Researcher: The target is bacterial aspartate 1-decarboxylase: MKRYLRAKLHNATVTGKELFYSGSIQLDPDLMDAVGFEPYEIVLVINLANAHRFETYINPGKRGSREVILQGGTARLGEVGDKLIIMSFVWAEALPDKPKVVFLGEGNRIEQ

The starting nanobody, numbered sequentially along its chain, is: EVQLVESGGGLVQAGGSLRLSCVASGINIKNRLMAWYRQPPGNERDWVATIYRPNKTLADSVKGRFTVSRDNAKNTLYLQMNSLEPEDTATYYCWDYDYVIWGQGTLVTVSS

Predicted structure:
Amino acid sequence: MKRYLRAKLHNATVTGKELFYSGSIQLDPDLMDAVGFEPYEIVLVINLANAHRFETYINPGKRGSREVILQGGTARLGEVGDKLIIMSFVWAEALPDKPKVVFLGEGNRIEQ
Amino acid sequence: EVQLVESGGGLVQAGGSLRLSCVASGINIKNRLMAWYRQPPGNERDWVATIYRPNKTLADSVKGRFTVSRDNAKNTLYLQMNSLEPEDTATYYCWDYDYVIWGQGTLVTVSS
Repeated sequence: MKRYLRAKLHNATVTGKELFYSGSIQLDPDLMDAVGFEPYEIVLVINLANAHRFETYINPGKRGSREVILQGGTARLGEVGDKLIIMSFVWAEALPDKPKVVFLGEGNRIEQ
Repeated sequence: EVQLVESGGGLVQAGGSLRLSCVASGINIKNRLMAWYRQPPGNERDWVATIYRPNKTLADSVKGRFTVSRDNAKNTLYLQMNSLEPEDTATYYCWDYDYVIWGQGTLVTVSS
């Protein structure tokens, strides 16, 4: 049994920070749906601006907003404008299906 | 110029069906994240359904009654509404995630 990459949201731009909420990363449900993330799923986040790597859970935000918000303790791990890589993993006995990868561009638009 | 034009609204009795259309111009809707929203009289816009590539997500209030689809050849997004209830009365809007644009809306009135 091995741990494999299941889904990756690449170049997500931090749009906000909310220090006084429970620690999470809040994502627009449209982005969650596009990449296949679920509420409260544990993800590994890499901040490309400062090389921080941290685990947190996903909190659904406002649909259609294109927002990516660092909440609670994670608000200390980045700044608005920082680019993130957000990844989830799966445990499997054999090689699973190819990971779902979504690349984001300016304004968190979905790159085709 | 990118435009979305909704049509197919009207007056229908409870239990009836309607199909709404959203014709896009200035963009190709293939593989895009697009959605239907609705605004009941005197209320804010509510999310109804999203389509991204083959994936479809519906609001809990319409699950099992509504279906979202698209016809790439006609550059048209559809909302099939079955088993309509008076609370489905609203102006229905087509929406594009990347451009953040709305159509003019089409009014659906469901009478008891």

Modeller: All structures and binding effects here are computed predictions, so they may be mistaken.

Researcher: What does Y97L do in the binder's CDR3?

Modeller: It makes a far poorer predicted binder. In the starting design, Y97 lies against target D30, L31, R66, R109 and I110, and hydrogen bonds to the target backbone at N108. With leucine, the binder cannot be placed reliably. Leucine is hydrophobic but lacks the broad ring and hydroxyl, which this site probably needs. The start remains the reference for comparison.

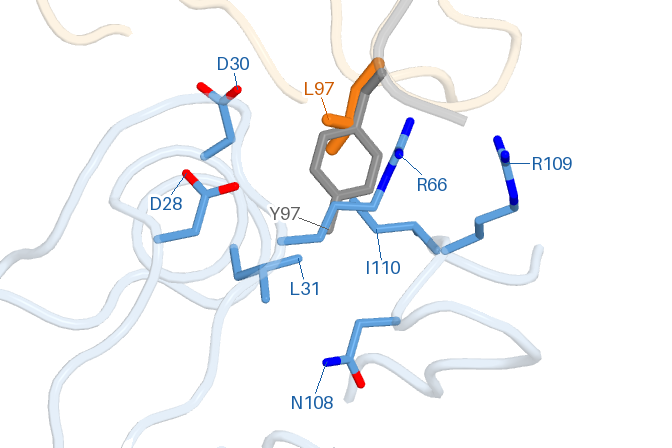
Y97L beside target D30, L31, R66, N108 and I110, with the old side chain gray, the new one orange and target residues blue. Only one of the repeated predictions is pictured each time, with dashes for its possible hydrogen bonds; only those that persist from model to model count as bonds in the text.

Researcher: And D98N, one position along?

Modeller: This candidate ranks higher and becomes the reference. Both residues rest against target R109, hydrogen bond through their backbone to target R66 and R109, and bond to the target backbone at I110. The unchanged contacts don't explain the gain. Asparagine keeps the shape of aspartate, and its amide can donate hydrogen bonds, which may suit a neighboring backbone better.

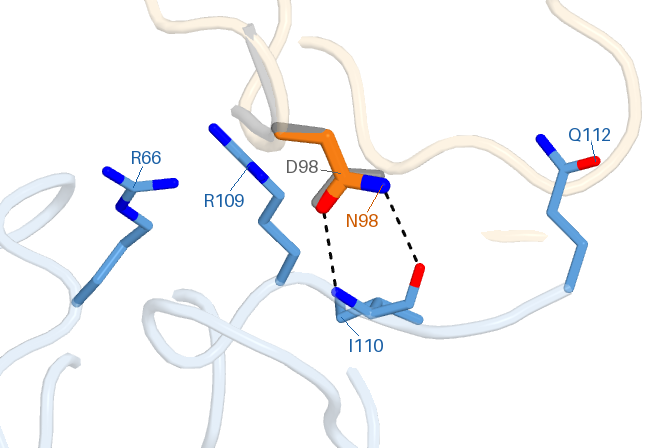
D98N with target R66, R109 and I110.

Researcher: What about T57Y+N98M?

Modeller: It ranks far lower. Binder T57, in CDR2, touches and hydrogen bonds to D33 in a target helix, while N98 bonds along a target strand. With both small polar residues enlarged, no dependable binding arrangement emerges. Either mutation could be responsible.

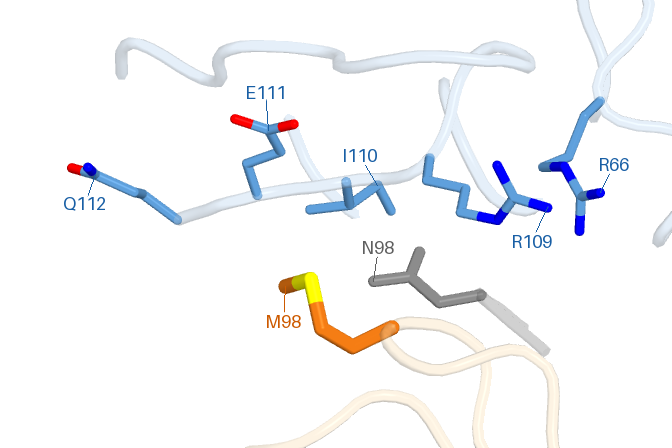
N98M with target R66, R109 and I110.

Researcher: How does R32D+N98D fare?

Modeller: The pair gives a much poorer predicted binder. Binder R32, in CDR1, only grazes target Q112, yet the candidate's placement becomes uncertain. N98D restores a residue the starting design tolerated, so I suspect the charge reversal at 32 contributes, perhaps by bringing acid toward an already acidic target helix.

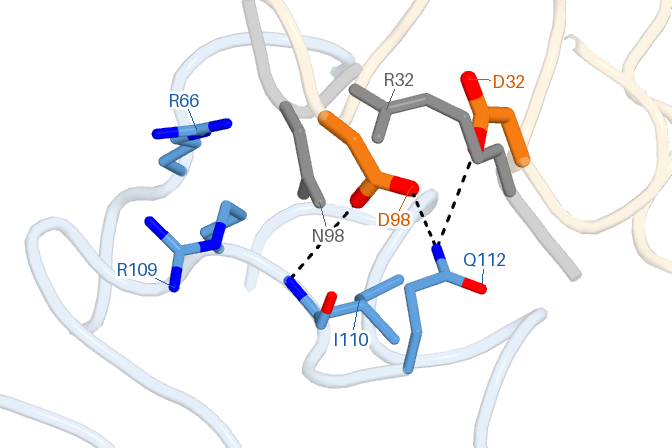
R32D+N98D with target R66, R109, I110 and Q112.

Researcher: What happens with L33I+T57M+Y97N?

Modeller: That candidate ranks much lower, with no trustworthy structure for the complex. Binder L33 normally sits against target D30 and I110, and isoleucine changes its branching. Methionine gives up the hydroxyl at 57, and asparagine removes the ring at 97. That last loss fits the Y97L result, but the effects can't be separated.

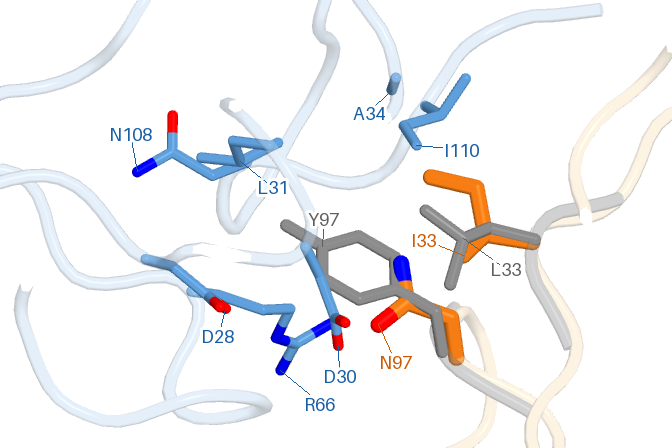
L33I+Y97N laid onto the earlier design's pose, near target D30, L31 and I110.

Researcher: R32H+Y97W puts a different aromatic at 97. How does it compare?

Modeller: It is a far poorer predicted binder. Tryptophan covers much the same surface as tyrosine and hydrogen bonds to target D28 and D30, while binder T50 also bonds to D30. However, the bond to the target's N108 backbone disappears, binder W95 leaves target G64, and H32 drops the faint contact with target Q112. The larger ring may disturb the fit, though R32H could also matter.

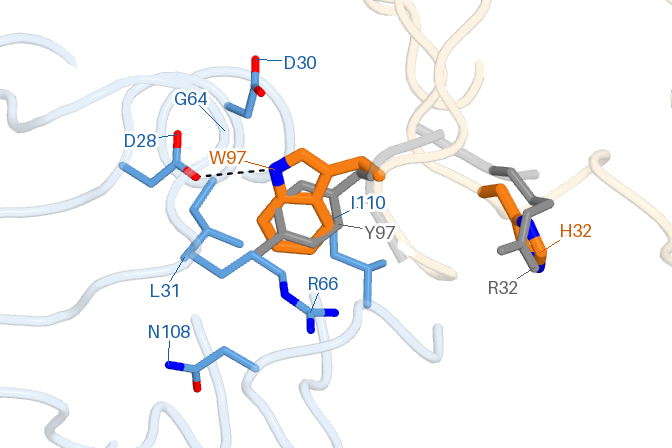
R32H+Y97W with target D28, D30, L31, R66 and N108.

Researcher: What comes of Y52L+N98S?

Modeller: It ranks far below the reference. Binder Y52, in CDR2, covers the hydrophobic target residues A34 and I110. Leucine offers less surface there, and serine at 98 has less reach than asparagine. Both might loosen the fit around target I110, but the modelled complex is too uncertain to tell.

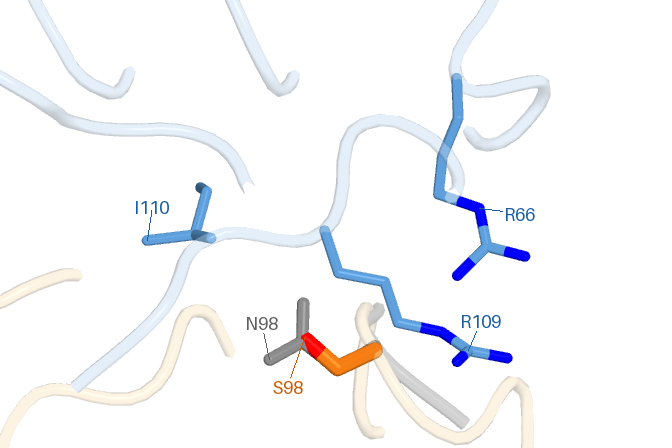
N98S with target R66, R109 and I110.

Researcher: And N28Y, in CDR1?

Modeller: It ranks about level, so the reference stays. Neither asparagine nor tyrosine makes lasting contact with the target here, and a ring presumably adds little without a surface to lie against.

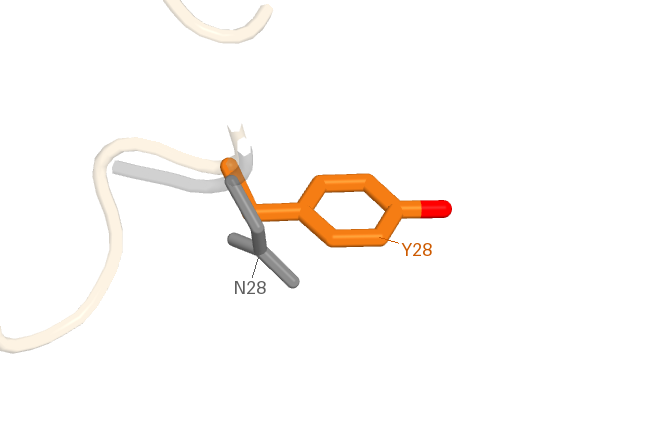
N28Y, with no target residue close enough to draw.

Researcher: How about N55T+Y97N?

Modeller: The result is a much poorer predicted binder with no reliable placement. Binder N55, in CDR2, only brushes target D33, A34 and K100, whereas Y97 has extensive contacts. Losing the tyrosine is the likelier cause, although N55T isn't tested alone.

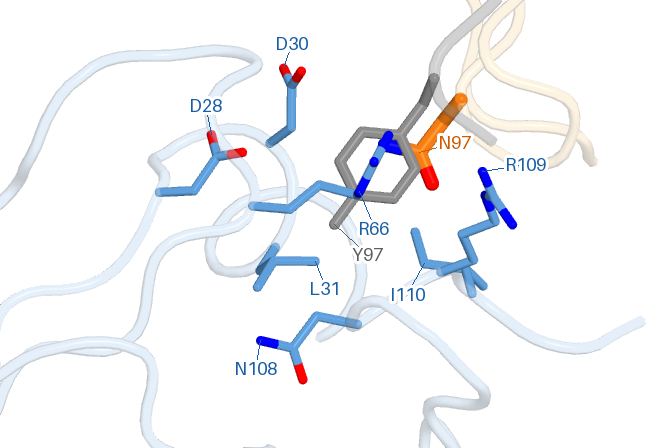
Y97N with target D30, L31, R66, N108 and I110.

Researcher: What does R32K+T57I+N98G give?

Modeller: It ranks far lower, and where it would sit is unclear. Lysine preserves the charge at binder 32, but isoleucine cannot replace threonine's hydrogen bond to target D33. Glycine removes the side chain beside target R109 and I110 and may make CDR3 floppier. Any of these could contribute.

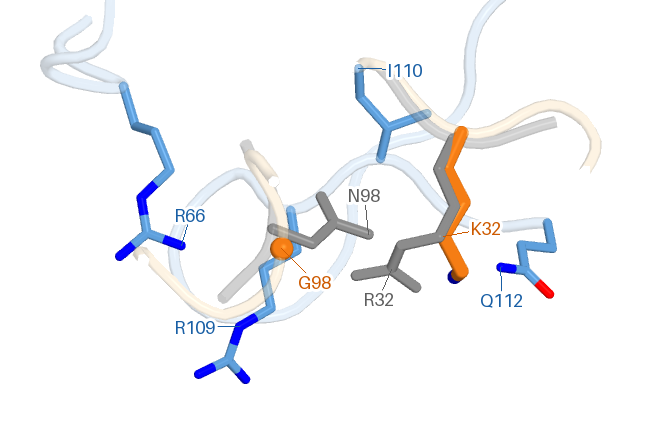
R32K+N98G laid onto the earlier design's pose, near target R109, I110 and Q112.

Researcher: And T57D+Y97K+N98F?

Modeller: This is a far poorer predicted binder, without a credible docked structure. Aspartate puts an acid near target D33, lysine replaces the ring with a positive charge near target R66 and R109, and phenylalanine removes the amide at 98. With so much altered, we learn little about any single mutation.

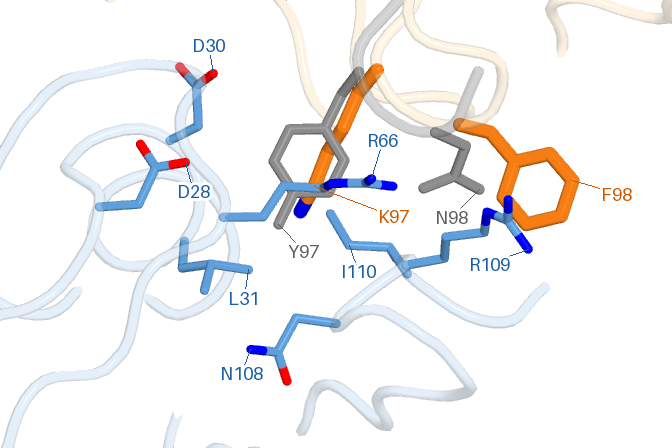
Y97K+N98F laid onto the earlier design's pose, near target R66, R109 and I110.

Researcher: What is the effect of T50P+Y52I?

Modeller: The candidate ranks much lower and has no well-defined position on the target. Binder T50 lightly contacts target D30, D33 and R63. Proline lacks its hydroxyl and backbone NH, so it could distort the start of CDR2. Isoleucine meanwhile removes the ring over target A34 and I110.

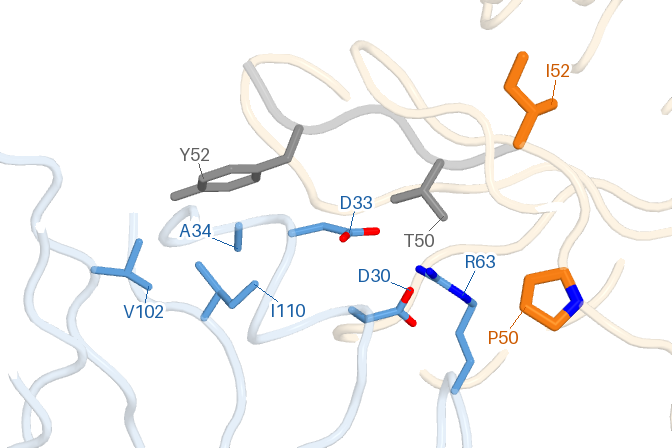
T50P+Y52I laid onto the earlier design's pose, near target D30, A34, R63 and I110.

Researcher: What about Y52F+P54D+T57D?

Modeller: It is a better predicted binder, and all three mutations enter the reference. Binder F52 keeps target A34 and I110 and also reaches V102, a nonpolar patch suited to a ring without a hydroxyl. Binder D57 trades the hydrogen bond to target D33 for a salt bridge with target R63, which plausibly offsets sitting against D33's like charge. Position 54 stays clear of the target. Elsewhere, binder T50 gains hydrogen bonds to target D30 and R63, and binder R53 gains one to the target's V101 backbone. No single mutation can take the credit.

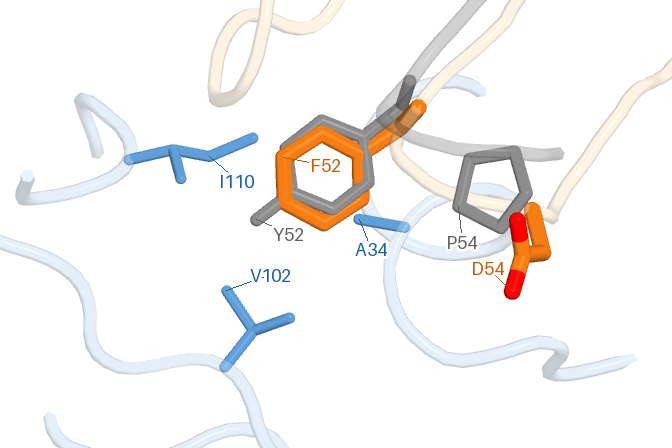
Y52F+P54D with target A34, V102 and I110.

Researcher: How does Y99T+V100D do in CDR3?

Modeller: It ranks higher and is carried forward as the reference. Binder 99 is away from the target before and after, and binder 100 only skims target R66. Binder Y97 gains a backbone hydrogen bond to R66, while binder N55 stops resting against target K100. The direct contacts explain little. An acid near the arginine or a subtly reshaped loop might help, but no salt bridge appears.

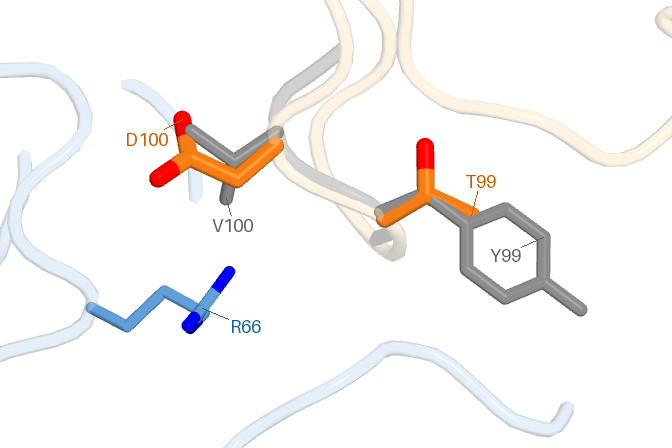
Y99T+V100D with target R66.

Researcher: And L33F+T50G+D57G?

Modeller: That makes a far poorer predicted binder. Binder F33 keeps target D30 and I110, adds A34, and bonds through its backbone to target Q112. But the glycines erase T50's hydrogen bonds and D57's salt bridge, both involving target R63. Binder N55 regains its packing with target K100, while binder W95, Y97 and N98 lose packing with target G64, L31 and R109 respectively. The lost polar network may matter most, or the bulkier F33 may displace CDR3.

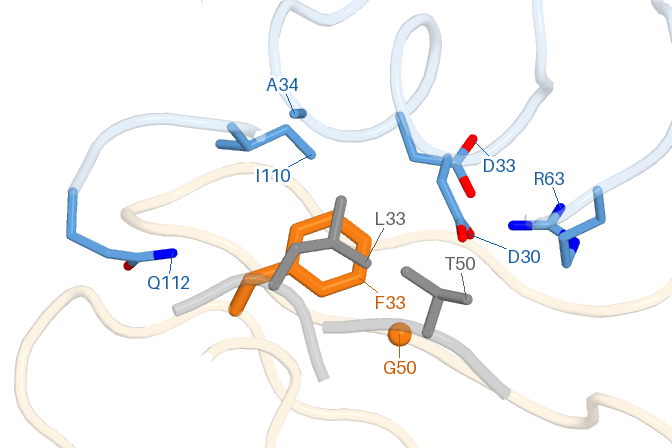
L33F+T50G with target D30, A34, R63, I110 and Q112.

Researcher: What does N98T do by itself?

Modeller: It ranks lower. Threonine keeps the packing and backbone hydrogen bond with target R109 and adds a backbone bond to target R66, but loses asparagine's bond to the target's I110 backbone. Its shorter, branched side chain probably cannot reach. Being neutral and polar seems insufficient here.

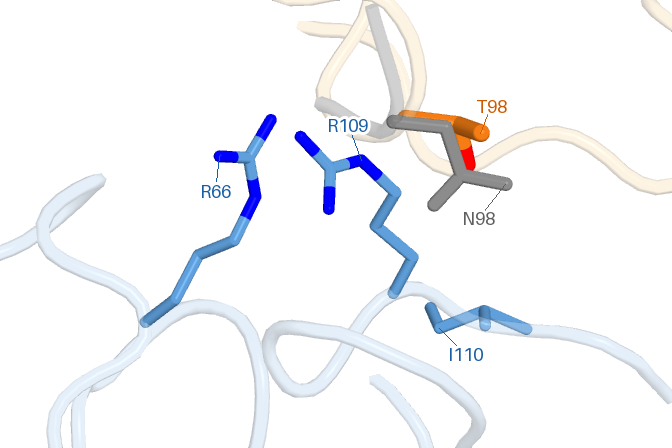
N98T with target R66, R109 and I110.

Researcher: How does D57Y+N98F compare?

Modeller: It is a much poorer predicted binder. Binder Y57 bonds to the target's D33 backbone but forfeits the salt bridge with target R63. Binder F98 lies against target I110, E111 and Q112, without asparagine's hydrogen bonds. Binder Y97 and N55 each pick up a contact, but binder L33 loses target D30 and I110, and T50 loses its bond to target D30. The rings seem to find new surface at the expense of the existing fit.

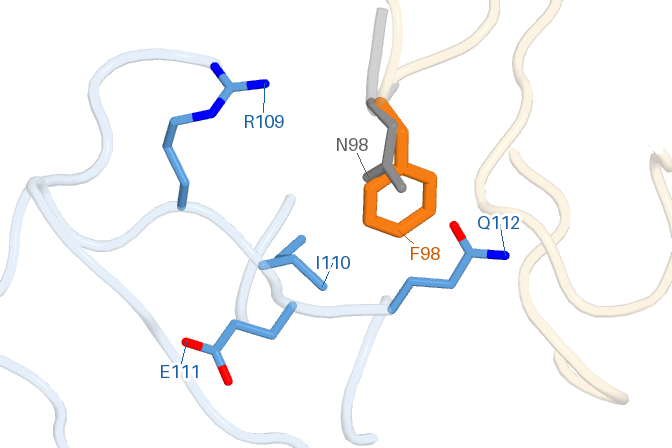
N98F near target R109, I110, E111 and Q112, with the old binder laid onto the new pose.

Researcher: And F52V+N55V+Y97Q?

Modeller: It ranks far lower. In the reference, binder N55 hydrogen bonds to target K100 and the backbone of target D33 and A34. Valine cannot make those side-chain bonds, and the rings at 52 and 97 go too. The binder shifts, none of the three new residues holds a contact, and binder T50, R53 and D57 also lose interactions. Probably too many anchors vanish together.

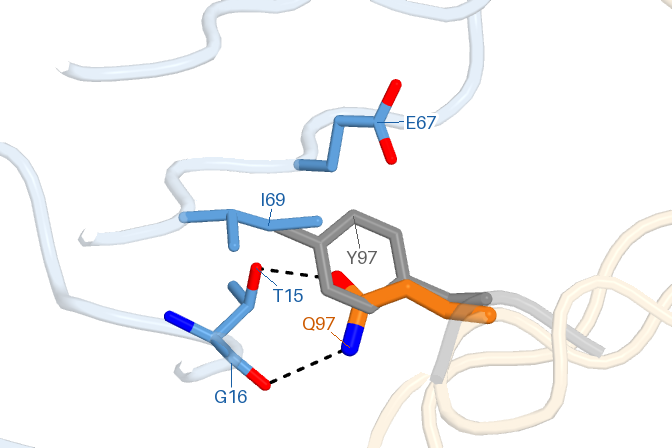
Y97Q near target T15, G16, E67 and I69, with the old binder laid onto the new pose.

Researcher: Which design comes out best overall?

Modeller: The one carrying Y52F+P54D+T57D+D98N+Y99T+V100D. It is a far better predicted binder than the start, with a confidently modelled interface.

Its sequence is: EVQLVESGGGLVQAGGSLRLSCVASGINIKNRLMAWYRQPPGNERDWVATIFRDNKDLADSVKGRFTVSRDNAKNTLYLQMNSLEPEDTATYYCWDYNTDIWGQGTLVTVSS

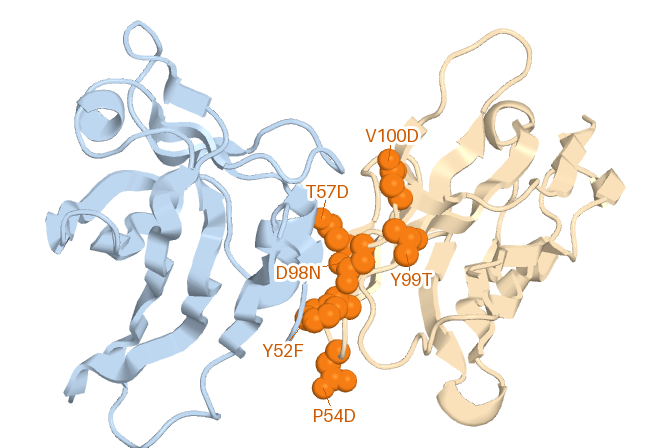
The whole final complex, with the target pale blue, the binder pale orange and side chains that differ from the start as orange spheres.

Researcher: So what does this target want from a binder?

Modeller: The predictions favor hydrophobic cover around target I110, bordered by well-placed polar groups. Binder Y97 spans the target's helix and strand, F52 covers target A34, V102 and I110, and L33 meets target D30 and I110. At binder 98 they favor asparagine, which reaches the target's I110 backbone.

In CDR2, the favored design uses a hydroxyl at 50 for target D30 and R63, an acid at 57 for R63, and an amide at 55 for target K100 and the helix backbone. Binder R53 bonds to the target's V101 backbone, while binder W47, W95 and N31 rest against target R63, G64 and Q112 respectively.

The predictions argue against replacing Y97, losing the ring at 52, shortening or enlarging N98, or stripping the polar groups from 50 and 57. Much of that evidence comes from combined mutations, so it is firmest for Y97L and N98T, which appear alone.